User: The target is outer membrane protein assembly factor BamE from Desulfosediminicola.

Target sequence: MKIYPLIGFDDIQFGYTRTQVQDILGDPSFSEIIEFPDGGSTDSWIYEDSGIELNFDSEEKFRLTRITFSSENAQFEGVCVIGKSEKELLQKFPQLFLDESADEFGKSYEYPEKEASFWFVDGKVANFTLFVPFDDSGKNIIWPK

Starting antibody Fv, numbered sequentially along each chain: VH: QVQLVQSGAELKKPGSSVKVSCKASGYTITSGIMNWVKQAPGQGLEWIGRILASRGRIHYNQDFKDKATLTVDKSTNTAYMELSSLRSEDTAVYYCARQNENAALDWGQGTLVTVSS VL: DIQMTQSPSTLSASVGDRVTITCKASENIVIALSWYQQKPGKAPKLLIYGADNLETGVPSRFSGSGSGTDFTLTISSLQPDDFATYYCGQNNKRPLTFGQGTKVEVK

A model of the two together, with the target as the first chain:
């Protein structure tokens, strides 16, 4: 599996529809539509065997906007990051900044240049998420292609 | 080799504004984070803010939120910092400082801004 | 905001002396600490990044150590070129913050 920050992974890209993803990956192990308080929703697809979660936002016509990896074999920039401590991760990626909005379940570091975040549980990386990037105005999504 | 070359010294009246430039060479300025730092005469270093222009991400130190405006012109590979409503306490050397691959700062030569009544 | 406190504020030393400067963070910054050297009228120059990594071109007499909240810059044998002001700076959390500086001057 090859992971491309700002773009996607393997044959999957940000901006793909649920049908396009289903044609490539098949049905998810589990899916759930999650409503937002301010309106809109995301359709969350979980592929348990590969450790992948996909999010398709209703405000983007249910196109893919977030991809989360939790498999120990998932490589960020060529590094297997799942299970690393804070120190180990910062030694590999010193550009990471602590996200000030930590909650009771853990803390998060962000990598702004790559539009990625790293979620810690019990002092170790549990998963990392890729986000679709915005343009230089900060208002418009840059879809791959 | 990365280099940051800043505009020359400025002598300004109180109430005016100034725009300091920082021309980058050896890398594409929009690909990374540019910081700005103030050093008042005989004082330490105070972070003003940072810009990642390719993503429209700008973060200001709260103390400079209404003082400084950060921009980038990607066609000239140049970062800018504008200071508004200048006062005597704004007299300082101002540095642009690129965040390098090791999350440390590579500094420009500095620009002296003097505000004199 | 993370406060960075350096000790001492001023240090008088002779060529050949071992110089030690400390930097304390008010919160855990893991290893997100850099050391800078500044001479009068010049921009700061990066010496050490990631707490203990020597920047390319910096003499090996400079070394850094520490993690968490307590960090040290050491100059093993002070040279004439090393009389300057030294700053630590943290890049773990916004706003970026610096120590107040340590001036190393001729005894």
């Amino acid at each position: 599996m090859k992971i491309y920050p700002l773009i996607g992974f393997d044959d999957i890209q940000f901006g793909y529809t649920r049908t396009q993803v289903q044609d490539i990956l098949g049905d998810p192990s589990f899916s759930e539509i999650i409503e937002f308080p301010d309106g809109g929703s995301t359709d969350s697809w979980i592929y348990e065997d590969s450790g992948i979660e996909l999010n398709f936002d209703s405000e983007e016509k249910f196109r893919l906007t977030r991809i989360t990896f939790s498999s120990e074999n998932a490589q960020f920039e060529g590094v297997c990051v799942i299970g690393k401590s804070e120190k180990e991760l910062l030694q590999k990626f010193p550009q990471l900044f602590l996200d000030e909005s930590a909650d009771e379940f853990g803390k998060s570091y962000e990598y702004p240049e790559k539009e990625a975040s790293f979620w810690f549980v019990d002092g170790k990386v549990a998963n990392f998420t890729l986000f679709v990037p915005f343009d230089d105005s900060g208002k418009n999504i840059i879809w791959p292609k | 080799q990365v280099q940051l070359v800043q505009s020359g010294a400025e002598l300004k009246k109180p109430g005016s504004s100034v725009k300091v430039s920082c021309k980058a060479s050896g890398y594409t300025i929009t690909s990374g984070i540019m910081n700005w730092v103030k050093q008042a005469p005989g004082q330490g270093l105070e972070w003003i803010g940072r810009i990642l222009a390719s993503r429209g991400r700008i973060h200001y130190n709260q103390d400079f939120k209404d003082k400084a405006t950060l921009t980038v012109d990607k066609s000239t590979n140049t970062a800018y910092m504008e200071l508004s409503s200048l006062r005597s306490e704004d007299t300082a050397v101002y540095y642009c400082a690129r965040q390098n691959e090791n999350a440390a700062l590579d500094w420009g030569q500095g620009t002296l801004v003097t505000v004199s009544s | 905001d993370i406060q960075m406190t350096q000790s001492p504020s001023t240090l008088s030393a002779s060529v050949g002396d071992r110089v030690t400067i400390t930097c304390k963070a008010s919160e855990n910054i893991v290893i997100a600490l850099s050391w800078y050297q500044q001479k009068p009228g010049k921009a700061p120059k990066l010496l050490i990044y990631g707490a203990d990594n020597l920047e390319t071109g910096v003499p090996s007499r400079f070394s850094g150590s520490g993690s968490g909240t307590d960090f040290t810059l050491t100059i093993s044998s002070l040279q004439p070129d090393d009389f300057a002001t030294y700053y630590c700076g943290q890049n773990n959390k916004r706003p970026l913050t610096f120590g107040q500086g340590t001036k190393v001057e001729v005894k």

Model: Every structure and outcome here is a computational prediction, judged at the interface rather than measured.

User: What happens with lysine in place of heavy-chain Arg57, in CDR-H2?

Model: The mutant scores level with the parent, which stays. Arginine forms a salt bridge with the target's Glu115, whereas lysine only grazes it, so that bridge seems dispensable here.

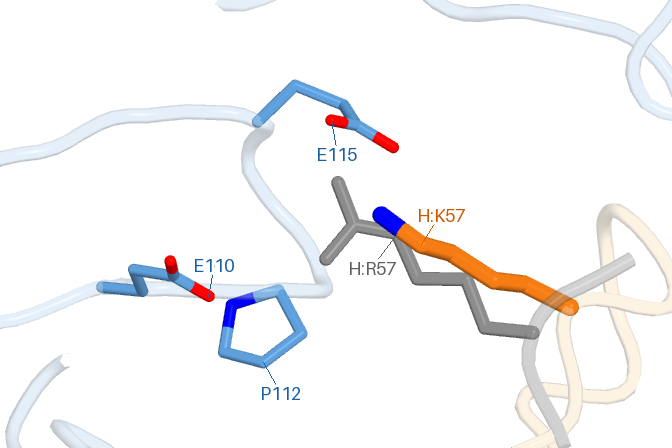
Lysine in place of heavy-chain Arg57 near Glu110, Pro112 and Glu115, with the old side chain gray, the new orange and target residues blue. Dashes in these pictures mark polar contacts in a single prediction; the discussion ignores those that don't recur across predictions.

User: And isoleucine in place of heavy-chain Ser54, in the same loop?

Model: It makes no real difference in silico and is not kept. Serine just brushes the target's Asp136, and isoleucine finds no lasting partner, so there seems little to gain or lose.

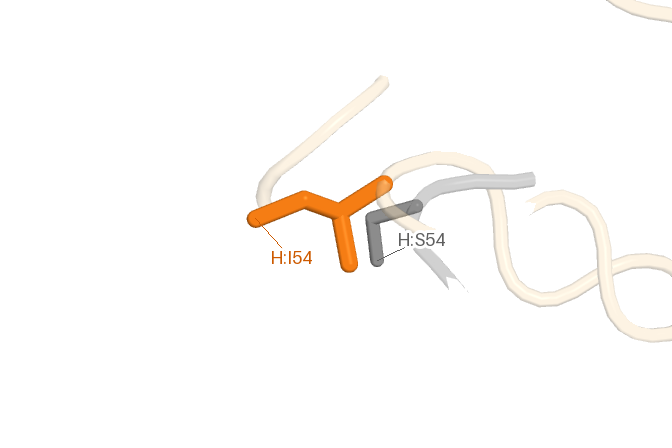
Isoleucine in place of heavy-chain Ser54, with no target residue close enough to draw.

User: How about leucine in place of heavy-chain Ala103, in CDR-H3?

Model: That scores far below the parent. Alanine's methyl group rests against the target's Pro94, perhaps leaving no room for more. The mutant's complex cannot be modelled reliably, so crowding is only an inference.

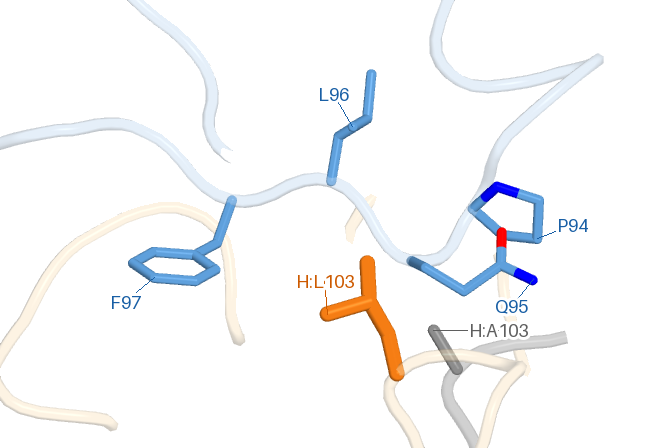
Leucine in place of heavy-chain Ala103, near the target's Pro94, Gln95, Leu96 and Phe97.

User: What does leucine in place of light-chain Ile31, in CDR-L1, do?

Model: It underperforms badly in silico. Isoleucine lies against Lys87, Leu90 and Gln91 on a target helix, while leucine yields no dependable placement. The two are the same size but branch differently, which suggests that shape matters.

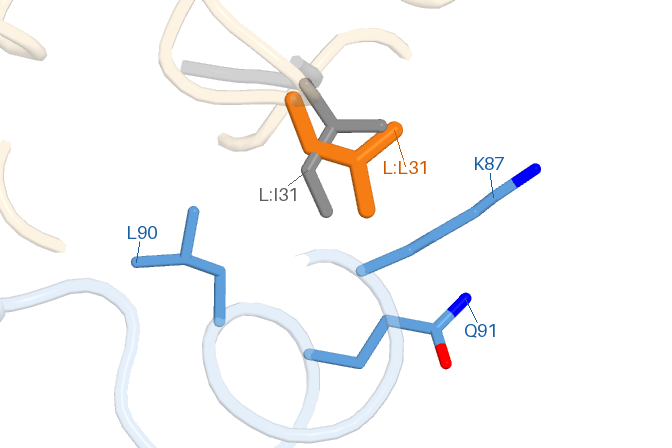
Leucine in place of light-chain Ile31, beside the target's Lys87, Leu90 and Gln91.

User: What about aspartate in place of heavy-chain Glu101, in CDR-H3?

Model: The two score about equally, and the parent stands. Both residues hydrogen-bond to the target's Gln95 through their own backbone, which probably explains why a shorter side chain matters little.

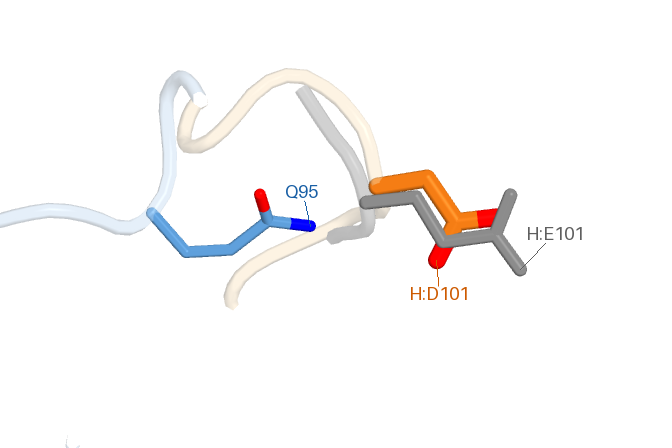
Aspartate in place of heavy-chain Glu101, beside the target's Gln95.

User: And leucine in place of light-chain Arg94, in CDR-L3?

Model: This mutant outperforms the parent in silico and becomes the new parent. Arginine leans on the target's Phe97 and forms a salt bridge with its Glu110. Leucine loses the bridge but keeps Phe97, and a nonpolar side chain plausibly suits that aromatic ring better.

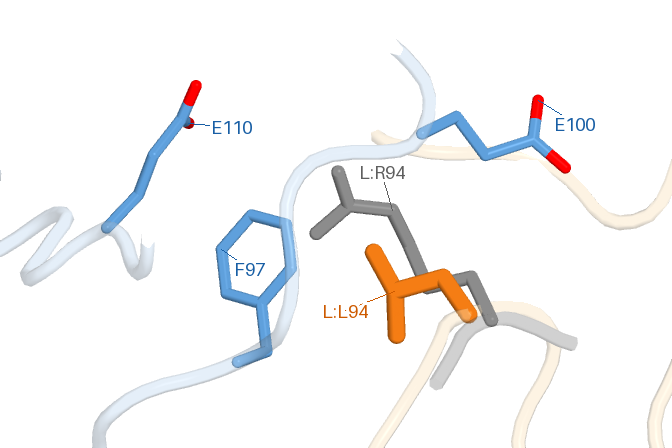
Leucine in place of light-chain Arg94, near the target's Phe97, Glu100 and Glu110.

User: How does proline in place of light-chain Val30, in CDR-L1, fare?

Model: It scores below the parent. Valine nestles against Glu86, Lys87 and Leu90 of the target helix, and proline loses Lys87. Its ring may cover the helix less well or constrain the loop.

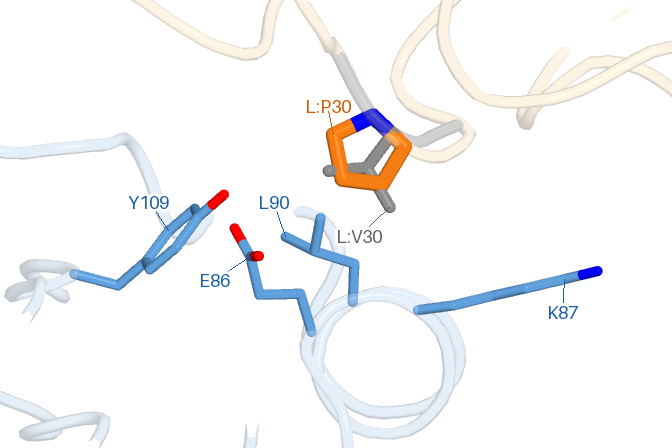
Proline in place of light-chain Val30, near the target's Glu86, Lys87, Leu90 and Tyr109.

User: What about serine in place of heavy-chain Arg55, in CDR-H2?

Model: The mutant underperforms in silico. Arginine hydrogen-bonds to the target's backbone at Pro112 and Glu113, forms a salt bridge with Glu115, and lies along Pro133 and Ile142. Short, uncharged serine only skims the target's Phe134, Asp135 and Asp136, and heavy-chain Leu52 also loses contact with Glu113. Arginine's reach and charged tip probably both matter.

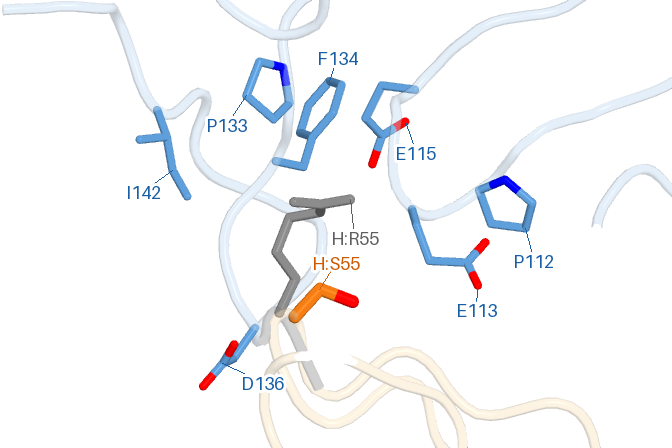
Serine in place of heavy-chain Arg55, near the target's Pro112, Glu113, Glu115, Pro133 and Ile142.

User: And asparagine in place of heavy-chain Gly56, next door?

Model: It scores on a par with the parent and is set aside. Asparagine settles against the target's Asp136, which glycine hardly reaches, but the extra contact brings no evident benefit.

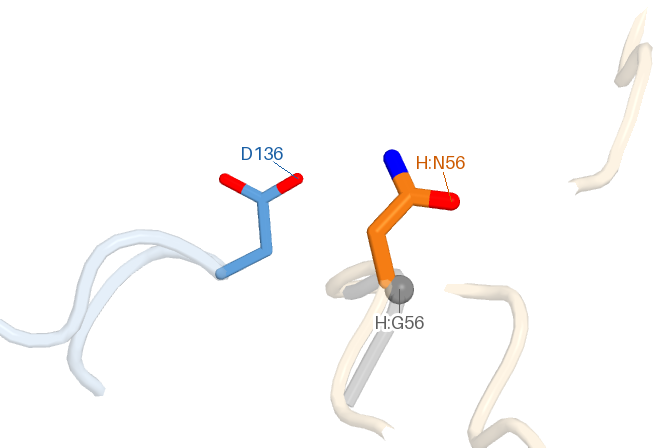
Asparagine in place of heavy-chain Gly56, beside the target's Asp136.

User: What happens with tyrosine in place of heavy-chain Asn100, in CDR-H3?

Model: The result falls far below the parent. Asparagine has no consistent target contact, and tyrosine only grazes the target's Gln95, so contacts do not explain the drop. The bulky ring might disturb the loop.

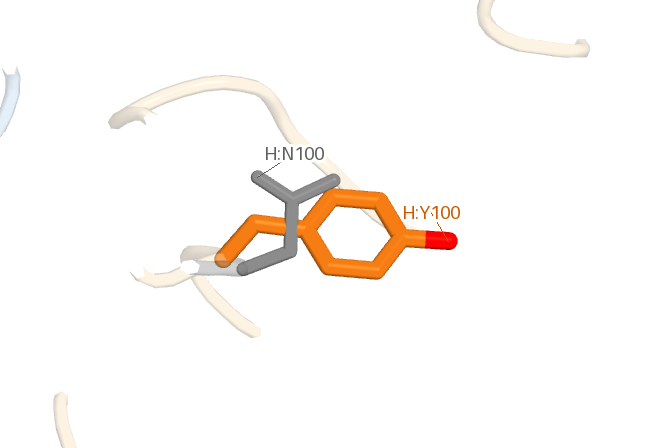
Tyrosine in place of heavy-chain Asn100, with no target residue near enough to show.

User: What does leucine in place of light-chain Ile31 do now that the parent carries light-chain Leu94?

Model: Again it underperforms by a wide margin in silico. Leucine keeps the target's Lys87 and Gln91 but loses Leu90. Elsewhere, heavy-chain Arg55 loses its hydrogen bond to the target's Pro112 backbone, while heavy-chain Arg57 gains a salt bridge with Glu110. A poorer fit on the helix may shift the whole antibody.

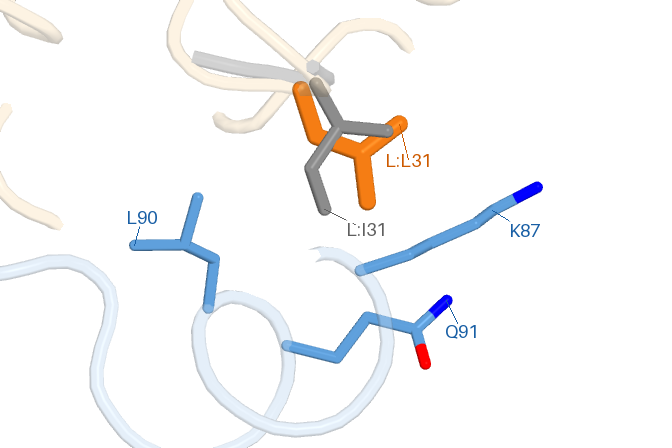
Leucine in place of light-chain Ile31 in the Leu94 parent, beside the target's Lys87, Leu90 and Gln91.

User: How about lysine in place of heavy-chain Arg50, in CDR-H2?

Model: Lysine scores below the parent. Arginine lightly touches the target's Phe97 and Pro112, and lysine brushes only Phe97. Such faint contacts explain little, though charge alone is apparently not enough.

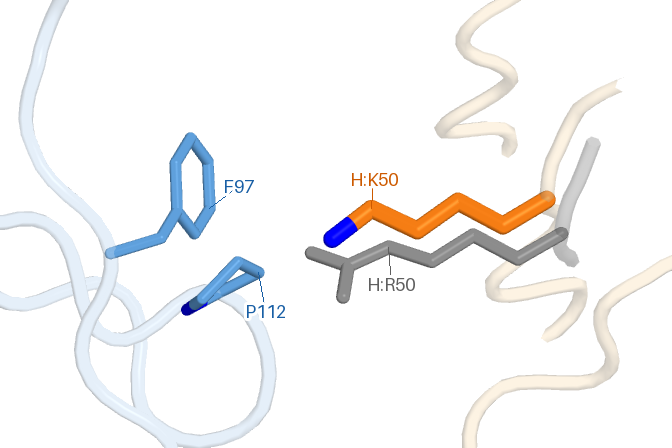
Lysine in place of heavy-chain Arg50, near the target's Phe97 and Pro112.

User: And threonine in place of light-chain Val30?

Model: It scores far below the parent. No trustworthy complex emerges to compare with valine's fit on the target helix. Threonine has nearly the same shape but swaps a methyl for a hydroxyl, which probably sits poorly beside the target's Leu90.

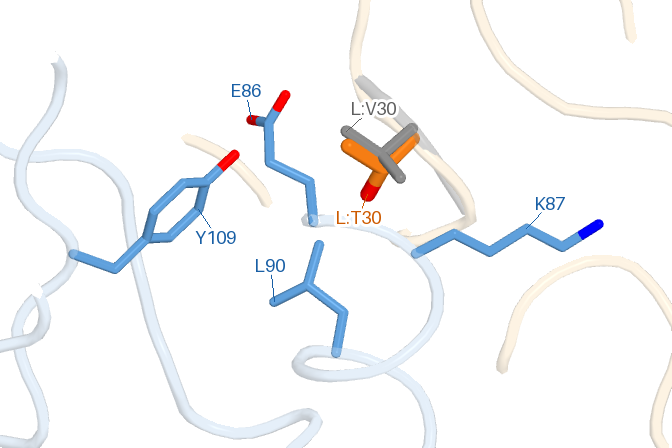
Threonine in place of light-chain Val30, overlaid on the parent's pose near the target's Glu86, Lys87, Leu90 and Tyr109.

User: What about leucine in place of light-chain Val30?

Model: This mutant also underperforms heavily in silico, and its placement is uncertain. Leucine is nonpolar but longer than valine. Together with proline and threonine, it suggests that the helix needs valine's compact branched shape as well as its nonpolar surface.

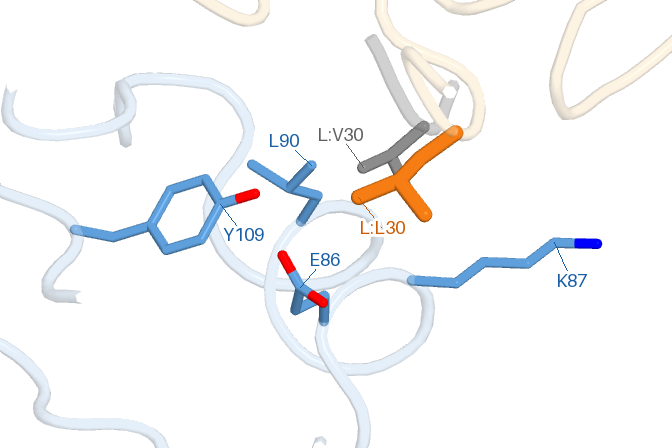
Leucine in place of light-chain Val30, near the target's Glu86, Lys87, Leu90 and Tyr109.

User: How does arginine in place of light-chain Lys93, in CDR-L3, fare?

Model: It scores above the parent and is carried forward. Lysine forms a salt bridge with the target's Glu100, whereas arginine lies against its Leu98 instead. Arginine's broad, flat end may cover that nonpolar side chain well enough to outweigh the lost bridge.

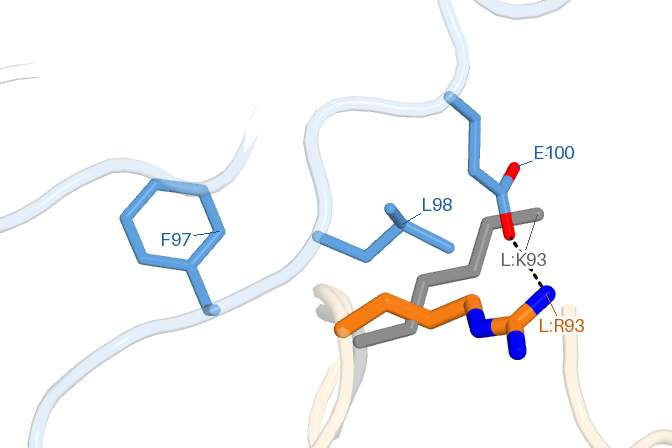
Arginine in place of light-chain Lys93, near the target's Phe97, Leu98 and Glu100.

User: And phenylalanine in place of heavy-chain Ile33, in CDR-H1?

Model: The mutant outperforms the parent in silico and takes its place. Both side chains meet the target's Pro112 and Glu113, but aromatic rings often stack well on proline. Heavy-chain Arg57 also gains contact with Pro112 and heavy-chain His59 with the target's Phe97, while heavy-chain Arg55 leaves Pro133. The gain may come partly from this resettling.

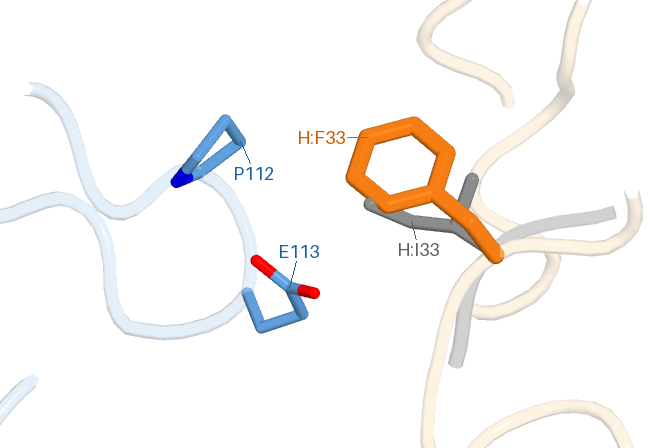
Phenylalanine in place of heavy-chain Ile33, beside the target's Pro112 and Glu113.

User: What happens with leucine in place of heavy-chain Gln99, in CDR-H3?

Model: It scores below the parent and is dropped. Either residue only skims the target's Gln95. Heavy-chain His59 loses the target's Phe97, while heavy-chain Arg50 gains it and heavy-chain Arg55 regains Pro133. These mixed shifts give no clear explanation.

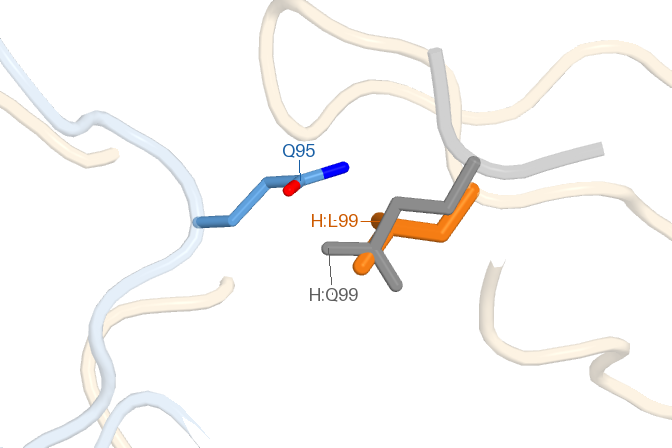
Leucine in place of heavy-chain Gln99, beside the target's Gln95.

User: Which design comes out best overall?

Model: The one combining heavy-chain Phe33 with light-chain Arg93 and Leu94. It scores far above the starting antibody, and its interface is predicted with confidence.

Final sequence: VH: QVQLVQSGAELKKPGSSVKVSCKASGYTITSGFMNWVKQAPGQGLEWIGRILASRGRIHYNQDFKDKATLTVDKSTNTAYMELSSLRSEDTAVYYCARQNENAALDWGQGTLVTVSS VL: DIQMTQSPSTLSASVGDRVTITCKASENIVIALSWYQQKPGKAPKLLIYGADNLETGVPSRFSGSGSGTDFTLTISSLQPDDFATYYCGQNNRLPLTFGQGTKVEVK

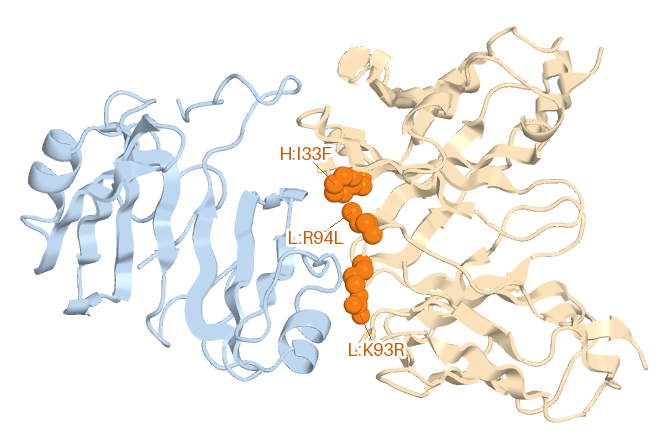
The final complex, with the target pale blue, the antibody pale orange and side chains that differ from the start as orange spheres.

User: What does this target want from a binder?

Model: The predictions favor closely fitted nonpolar contacts. The target helix around Leu90 prefers light-chain Val30 and Ile31, where even similar side chains fare badly. The target's Phe97 and Leu98 suit nonpolar light-chain Leu94 and long light-chain Arg93, while light-chain Asn91 and Asn92 hydrogen-bond to the target's backbone at Pro94 and Leu98, respectively. Small heavy-chain Ala103 fits against Pro94.

Around the target's Pro112, Glu113 and Glu115, the predictions favor an aromatic ring at heavy-chain 33 and arginine at heavy-chain 55, which pairs backbone hydrogen bonds with a salt bridge. Heavy-chain 54, 56, 57 and 101 tolerate the replacements tried.

They argue against extra bulk at heavy-chain 100 or 103, lysine at heavy-chain 50, leucine at heavy-chain 99, and preserving every salt bridge, since both light-chain improvements give one up.